A tryptophan sat among the helices of the binding site on the target, a bacterial DUF507 family protein, next to a stretch of aliphatic side chains bordered by charged ones. The binder was a helical miniprotein of 92 residues. All structures and binding outcomes described here were computed, and none was tested by experiment.

Target sequence: MRLSEERIEVLAGRLADRLLDEELVDITVSERAFMDLLEVWITRDLEIEEEINEAAVARLESYSRKIEHGTSEWEALLDKAKEELARSRGYVIR

Starting binder: DEEEEEEEEEEEKEALEELIEELERLEEKFDEAAENNPGLPPPFKAIVRRAIRAAKRILKDAPSEEEYELAKLLAKFLIMILKKAIKALANQ

The two are predicted to dock like this:
């Protein structure tokens, strides 16, 4: 996971504060419960990102022509693969 | 290494810019869907516009990695909500 559990918890708290302070949401649960829901949602978002990144790498590595990691070609094809896989899942990658 | 840190910041900035562009595209689609449902509450559009402004301020201030991450999560949350609202309008 790209972020630690502790950092995710901090981000969930900050996201909740921002959403409530700017009146972007109206909740019927406690703020603690809302933060817990956001923590789960953030965790799932990072899991999806990781899945897409891993699938994109696997796609490039499956090509019969080997593409060297770290080249401009590798990066361009990786970005394209990530965008295609993200779009199929309705996910905005990055 | 300063060069690596600059590249990481630029990638985060690009990611946030893409999310803002998606929000703006969805706001436009929401406006189109809402033309067929004129009784919709105006506060929702104001909320989306406020969120876009907040994200753009973060981009302008050259923020820390944590501030970029927070802005991206905010945008993603609003994208999710806006997509659901558009789908609901399309069914009416």
């Amino acid at each position: 996971m790209r972020l630690s559990e502790e950092r995710i918890e901090v981000l969930a708290g900050r996201l909740a504060d921002r959403l409530l302070d700017e009146e972007l949401v109206d909740i019927t649960v406690s703020e603690r419960a809302f933060m817990d829901l956001l923590e789960v949602w953030i965790t799932r978002d990072l899991e999806i990102e990781e899945e897409i990144n891993e699938a994109a790498v696997a796609r490039l590595e499956s090509y019969s022509r080997k593409i060297e990691h770290g080249t401009s070609e590798w990066e361009a094809l990786l970005d394209k693969a990530k965008e295609e896989l993200a779009r199929s899942r309705g996910y905005v990658i990055r | 290494d300063e060069e690596e840190e600059e590249e990481e910041e630029e990638e985060e900035k690009e990611a946030l810019e893409e999310l803002i562009e998606e929000l703006e595209r969805l706001e436009e689609k929401f406006d189109e869907a809402a033309e067929n449902n004129p009784g919709l509450p105006p506060p929702f559009k104001a909320i989306v516009r406020r969120a876009i402004r907040a994200a753009k301020r973060i981009l302008k201030d050259a923020p820390s990695e944590e501030e970029y991450e927070l802005a991206k999560l905010l945008a993603k949350f609003l994208i999710m909500i806006l997509k659901k609202a558009i789908k609901a309008l399309a069914n009416q």

The binder's third helix supplied most of the starting interface. Its L73 lay against target L11 and I42, L74 against target L15 and L19, and F77 against target L19, V25, L38 and W41. On either side, binder E66 and K76 formed salt bridges with target R14 and D45, respectively. Helix 2 covered target L24, and helix 1 met the target's C-terminal tail. Each mutant was made from, and compared with, the best design so far, called the parent. Residues belong to the binder unless assigned to the target.

## Mutant 1

The predicted change in binding for A15W, I47L and E66Y was a decrease. W15 and L47 kept the old contacts with target R94 and L24. Y66 lay against target V10, L11 and R14, but a neutral ring could not keep the salt bridge to that arginine. This loss may have outweighed the added packing.

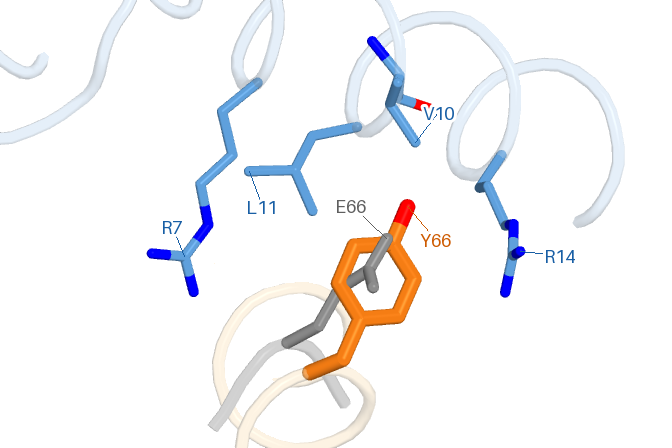
E66Y near target V10, L11 and R14, with the old side chain gray, the new one orange and target residues blue. Dashes in these pictures mark polar contacts in a single prediction; a bond that most other predictions lack is treated as absent in the text.

## Mutant 2

Our model suggested that I47V, E69P, L70F and L78S greatly hindered recognition of the target. F70 reached target R18, but V47 left target L24, and the salt bridges from positions 69 and 66 to target R2 and R14 disappeared. Position 78 had no steady contact before or after. Proline lacks a backbone hydrogen-bond donor and may have disturbed helix 3.

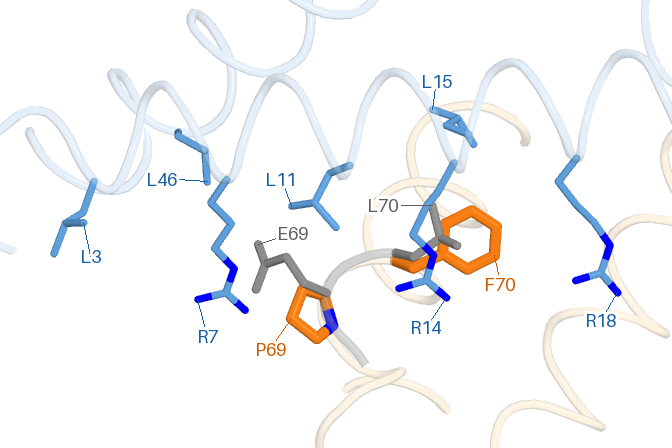
L70F and E69P beside target L11, R14, L15 and R18.

## Mutant 3

The I47A, L73F and A90E form of the binder was predicted to grip the target about as tightly as the parent. F73 kept the leucine's partners and also reached target W41, D45 and L46. Meanwhile, A47 only grazed target L24, and position 90 stayed off the interface. A gain and a loss may have cancelled, and the parent was retained.

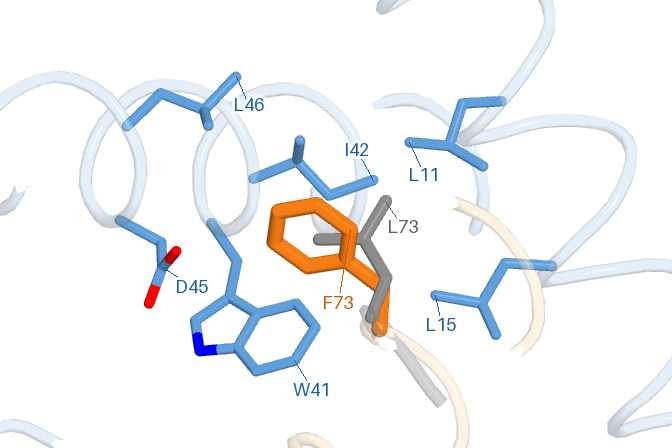
L73F among target L11, W41, I42, D45 and L46.

## Mutant 4

With L73D and K76R, binding was expected to be far poorer. The binder could not be placed reliably, so its new contacts were unknown. Arginine preserved the charge facing target D45, whereas aspartate put a carboxylate where leucine had met target L11 and I42. The cost of burying that charge was the likelier cause.

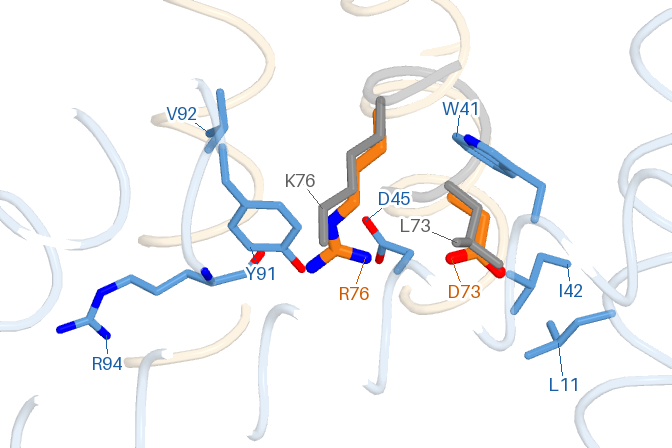
L73D and K76R laid onto the parent's pose, near target L11, W41, I42 and D45.

## Mutant 5

For I47V and E65L, the computed change in binding was negligible. V47 still rested on target L24, so a slightly smaller branched side chain apparently sufficed here. E65 had only brushed target R7, and L65 found no lasting partner. Neither mutation was kept.

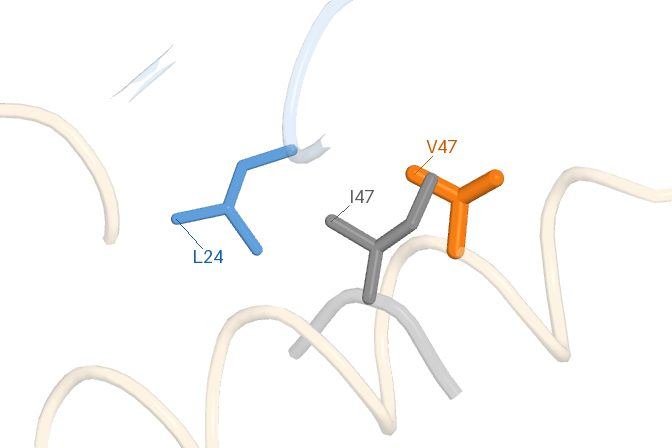
I47V beside target L24, with the old binder laid onto the new pose.

## Mutant 6

Modelling suggested that E18P and L78E hindered recognition. P18 lay at the fringe of the target's tail, and E78 just reached target L19 and L24. Although contacts formed elsewhere, I47 lost target L24 and R50 lost its hydrogen bond to the backbone of target E22. Either a proline within helix 1 or a charge near the leucines could have been responsible.

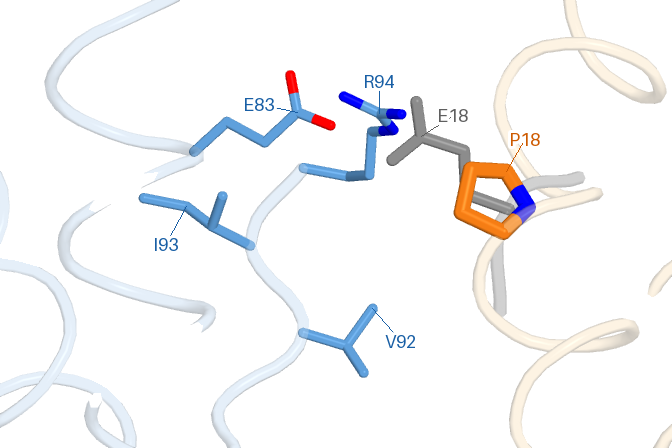
E18P near target V92, I93 and R94.

## Mutant 7

The binder carrying A15E and E65D was predicted to hold the target about as firmly as before. Position 15 loosened its contact with target R94, and the glutamate formed no salt bridge there. Position 65 gave up a marginal contact with target R7. Both seemed peripheral, and the parent stayed.

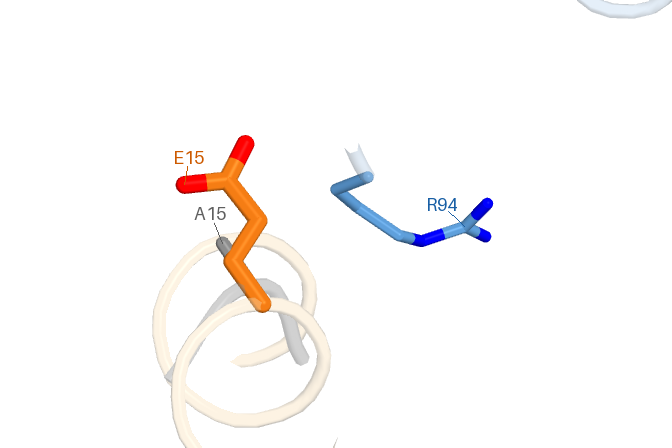
A15E beside target R94.

## Mutant 8

With A33M, E69I, L73F and K76R, binding was expected to be better. I69 gave up a salt bridge to target R2 and lay against target M1 and L11. F73 again extended to target W41, D45 and L46. R76 kept the lysine's interactions with target W41, D45 and Y91, while adding packing against that tyrosine and a hydrogen bond to the backbone of target V92, as suits a broad guanidinium group. M33 remained off the interface.

The helix 3 mutations plausibly acted together, although none was isolated. All four mutations passed into the new parent.

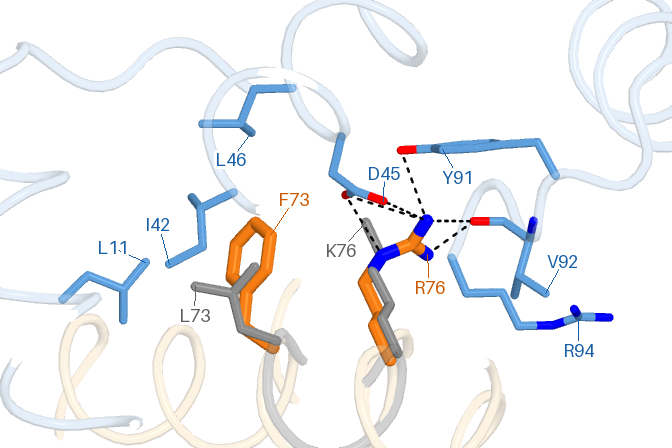
K76R and L73F with target L11, I42, D45, L46, Y91 and V92.

## Mutant 9

The predicted effect of E18S and L74N was a large decrease in binding, with no dependable arrangement of the complex. In the parent, E18 paired with target R94, and L74 nestled against target L15 and L19. Serine removed the charge, but placing a polar amide against two leucines was probably more costly.

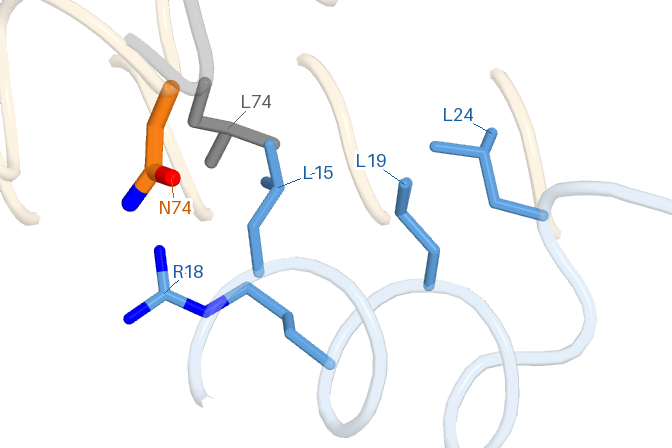
L74N near target L15, R18, L19 and L24.

## Mutant 10

Our model suggested that E12L and E18K left recognition about the same, and neither was kept. Position 12 still only skimmed target M1, while K18 lost the salt bridge to target R94. That bridge thus appeared dispensable, which strengthened the case against L74N in the preceding mutant.

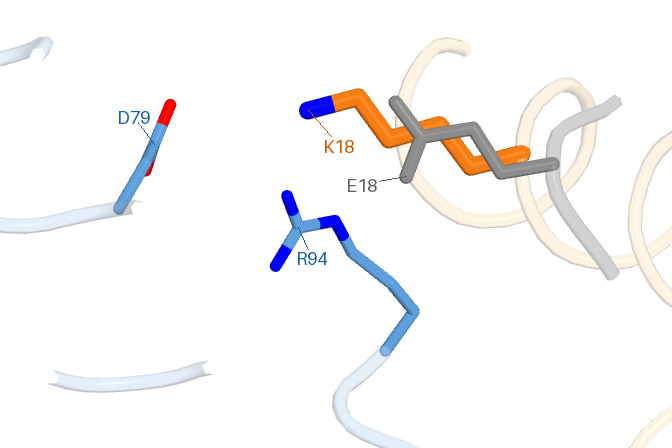
E18K near target D79 and R94.

## Mutant 11

The A55L, L70V and L78F form was predicted to grip the target more tightly. The smaller V70 released target L15 but kept target L11 and R14. L78 had scarcely reached target L19, whereas F78 settled against target L24, as did L74. L55 made no steady contact. Elsewhere, K83 gained a hydrogen bond to the backbone of target G90, while R50 and E67 lost polar links to target E22 and R14.

Better nonpolar coverage of target L24 may have outweighed the losses. This mutant became the parent.

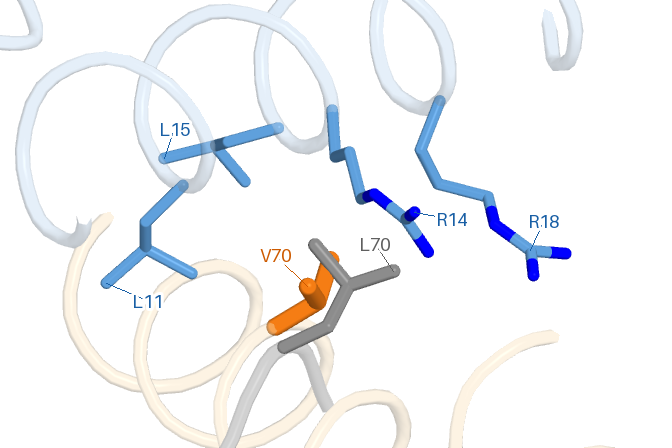
L70V among target L11, R14, L15 and R18.

## Mutant 12

Once F73V, F78W and M80W were introduced, binding was expected to be far poorer. V73 no longer reached target L11 or W41. Despite their size, W78 and W80 lost their predecessors' contacts with target L24 and W41, respectively. The binder shifted, taking I47 and A51 off target L24. Less bulk at the centre and more nearby probably spoiled the fit.

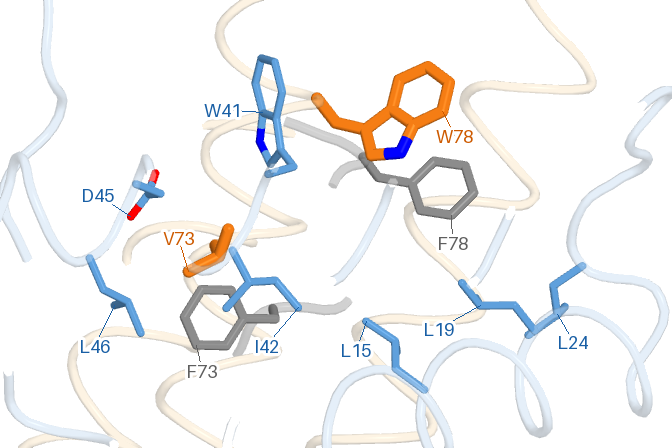
F73V and F78W with target L19, L24, W41, I42 and L46.

## Mutant 13

For E66K, F73N, R76E and F77Y, the computed change in binding was a steep decrease. No trustworthy pose emerged, but the parent's contacts offered several explanations. K66 and E76 would face like charges at target R14 and D45, while N73 and Y77 would bring polar groups to the hydrophobic surface around target W41. These effects could not be separated.

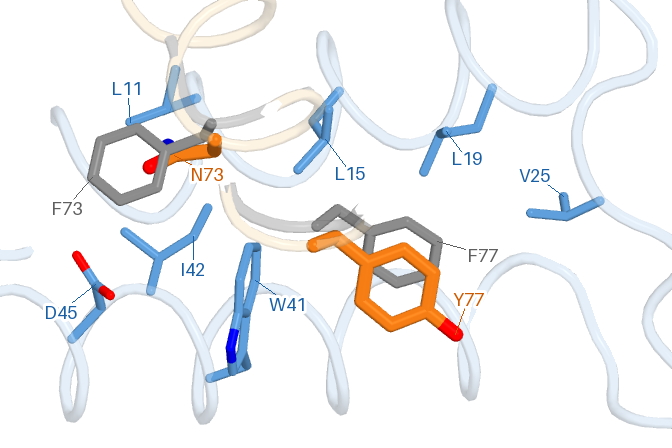
F77Y and F73N laid onto the parent's pose, near target L11, L19, V25, W41 and I42.

## Mutant 14

The model indicated that E18I, E66L and R76M severely hindered recognition, leaving the binder's placement uncertain. The nonpolar replacements could not form the parent's salt bridges to target R94, R14 and D45, nor could methionine reproduce the arginine's hydrogen bonds to the target's tail. Because E18 had seemed dispensable, positions 66 and 76 were the stronger suspects.

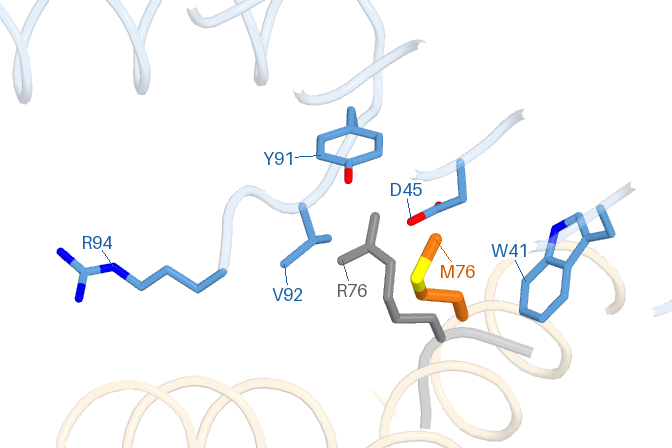
R76M laid onto the parent's pose, beside target W41, D45, Y91 and V92.

## Mutant 15

The E11Y and F73V form was predicted to grip the target far less tightly. Position 11 had no steady contact in either form, while V73 again lost target L11 and W41. The binder shifted, parting I47 from target L24, E66 from target R14 and I69 from target L11. Valine, short and poorly suited to helices, probably could not seat the binder as phenylalanine had.

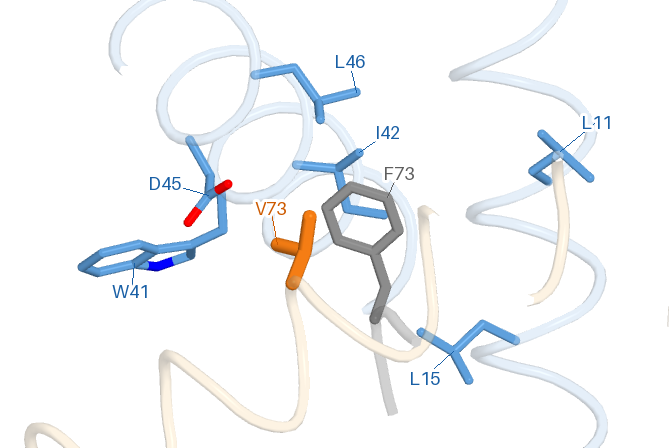
F73V among target L11, W41, I42, D45 and L46.

## Mutant 16

With R57Q, E66D, I69Q and F73Y, binding was expected to be much poorer, and no reliable complex was obtained. Q57 removed the charge that had paired with target E22, and D66 shortened the reach toward target R14. Q69 and Y73 added polar groups where the parent had covered target L11, which may have imposed a cost for shedding water.

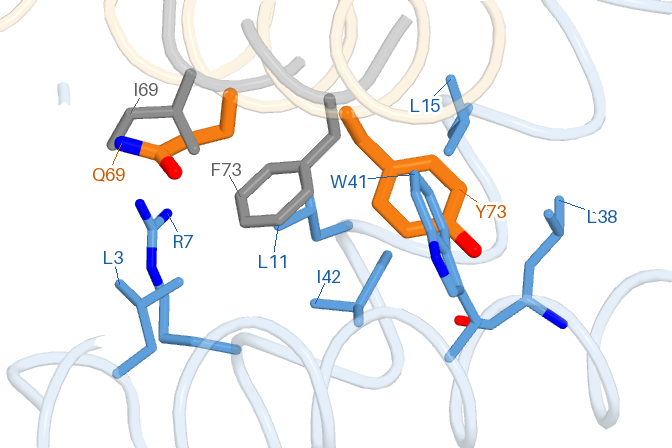
F73Y and I69Q laid onto the parent's pose, near target L11, L15, L38, W41 and I42.

## Mutant 17

The predicted change in binding for E8L and E18K was essentially nil. Position 8 stayed clear of the target. K18 rested against target R94, replacing a salt bridge with neighbouring like charges, perhaps tolerated because water screens charges at an interface's edge. The parent was retained.

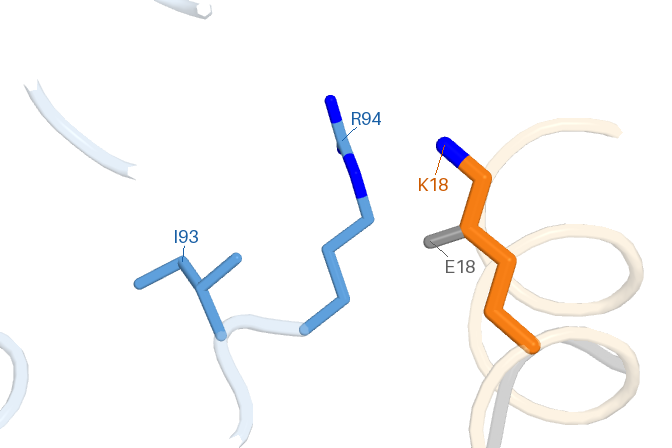
E18K beside target I93 and R94.

## Mutant 18

Our model suggested that A54V and K83S enhanced recognition of the target. V54 lay against target E22, as alanine had, and S83 lost the hydrogen bond to the backbone of target G90. R57 also came near the like charge of target R18. Valine may have filled the space better, but the contacts did not explain the gain. Both mutations were kept.

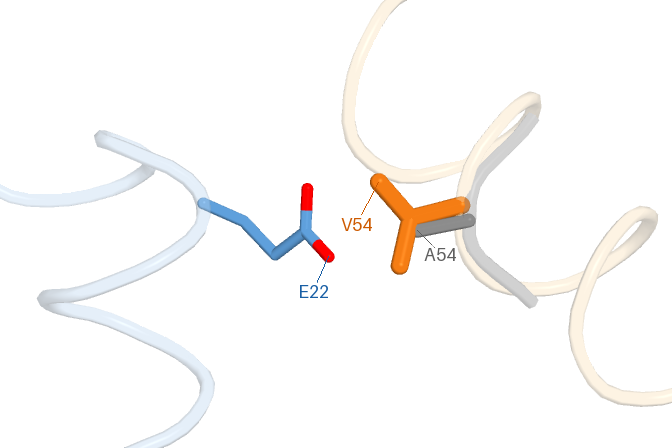
A54V beside target E22.

## The resulting design

Mutant 18 was the best design overall, with a confidently modelled interface and far better predicted binding than the start. It carried A33M, A54V, A55L, E69I, L70V, L73F, K76R, L78F and K83S.

Final binder: DEEEEEEEEEEEKEALEELIEELERLEEKFDEMAENNPGLPPPFKAIVRRAIRVLKRILKDAPSEEEYIVAKFLARFFIMILSKAIKALANQ

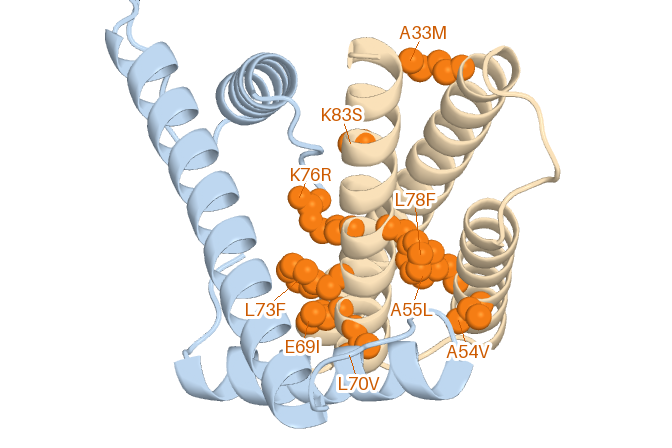
The final complex, with the target pale blue, the binder pale orange and side chains that differ from the start as orange spheres.

## What the target favored

The predictions favored a hydrophobic face on helix 3. It centred on phenylalanine at 73, spanning target L11, W41, I42 and L46, with leucine at 74 against target L15 and phenylalanine at 77 against target L19, V25, L38 and W41. Aliphatic residues at 69 and 70 covered target L11, M80 met target W41, and F78 joined I47 and A51 around target L24.

Complementary charges flanked this face in the favored designs: glutamate at 66 for target R14, and arginine at 76 for target D45 and the nearby tail. Charges at 18 and 65 appeared to matter little.

The predictions disfavored mutants with polar residues in the hydrophobic face, valine at 73, tryptophans at 78 and 80, prolines within helices, or loss of the flanking salt bridges. Because every mutant combined several mutations, each of these preferences remained an inference.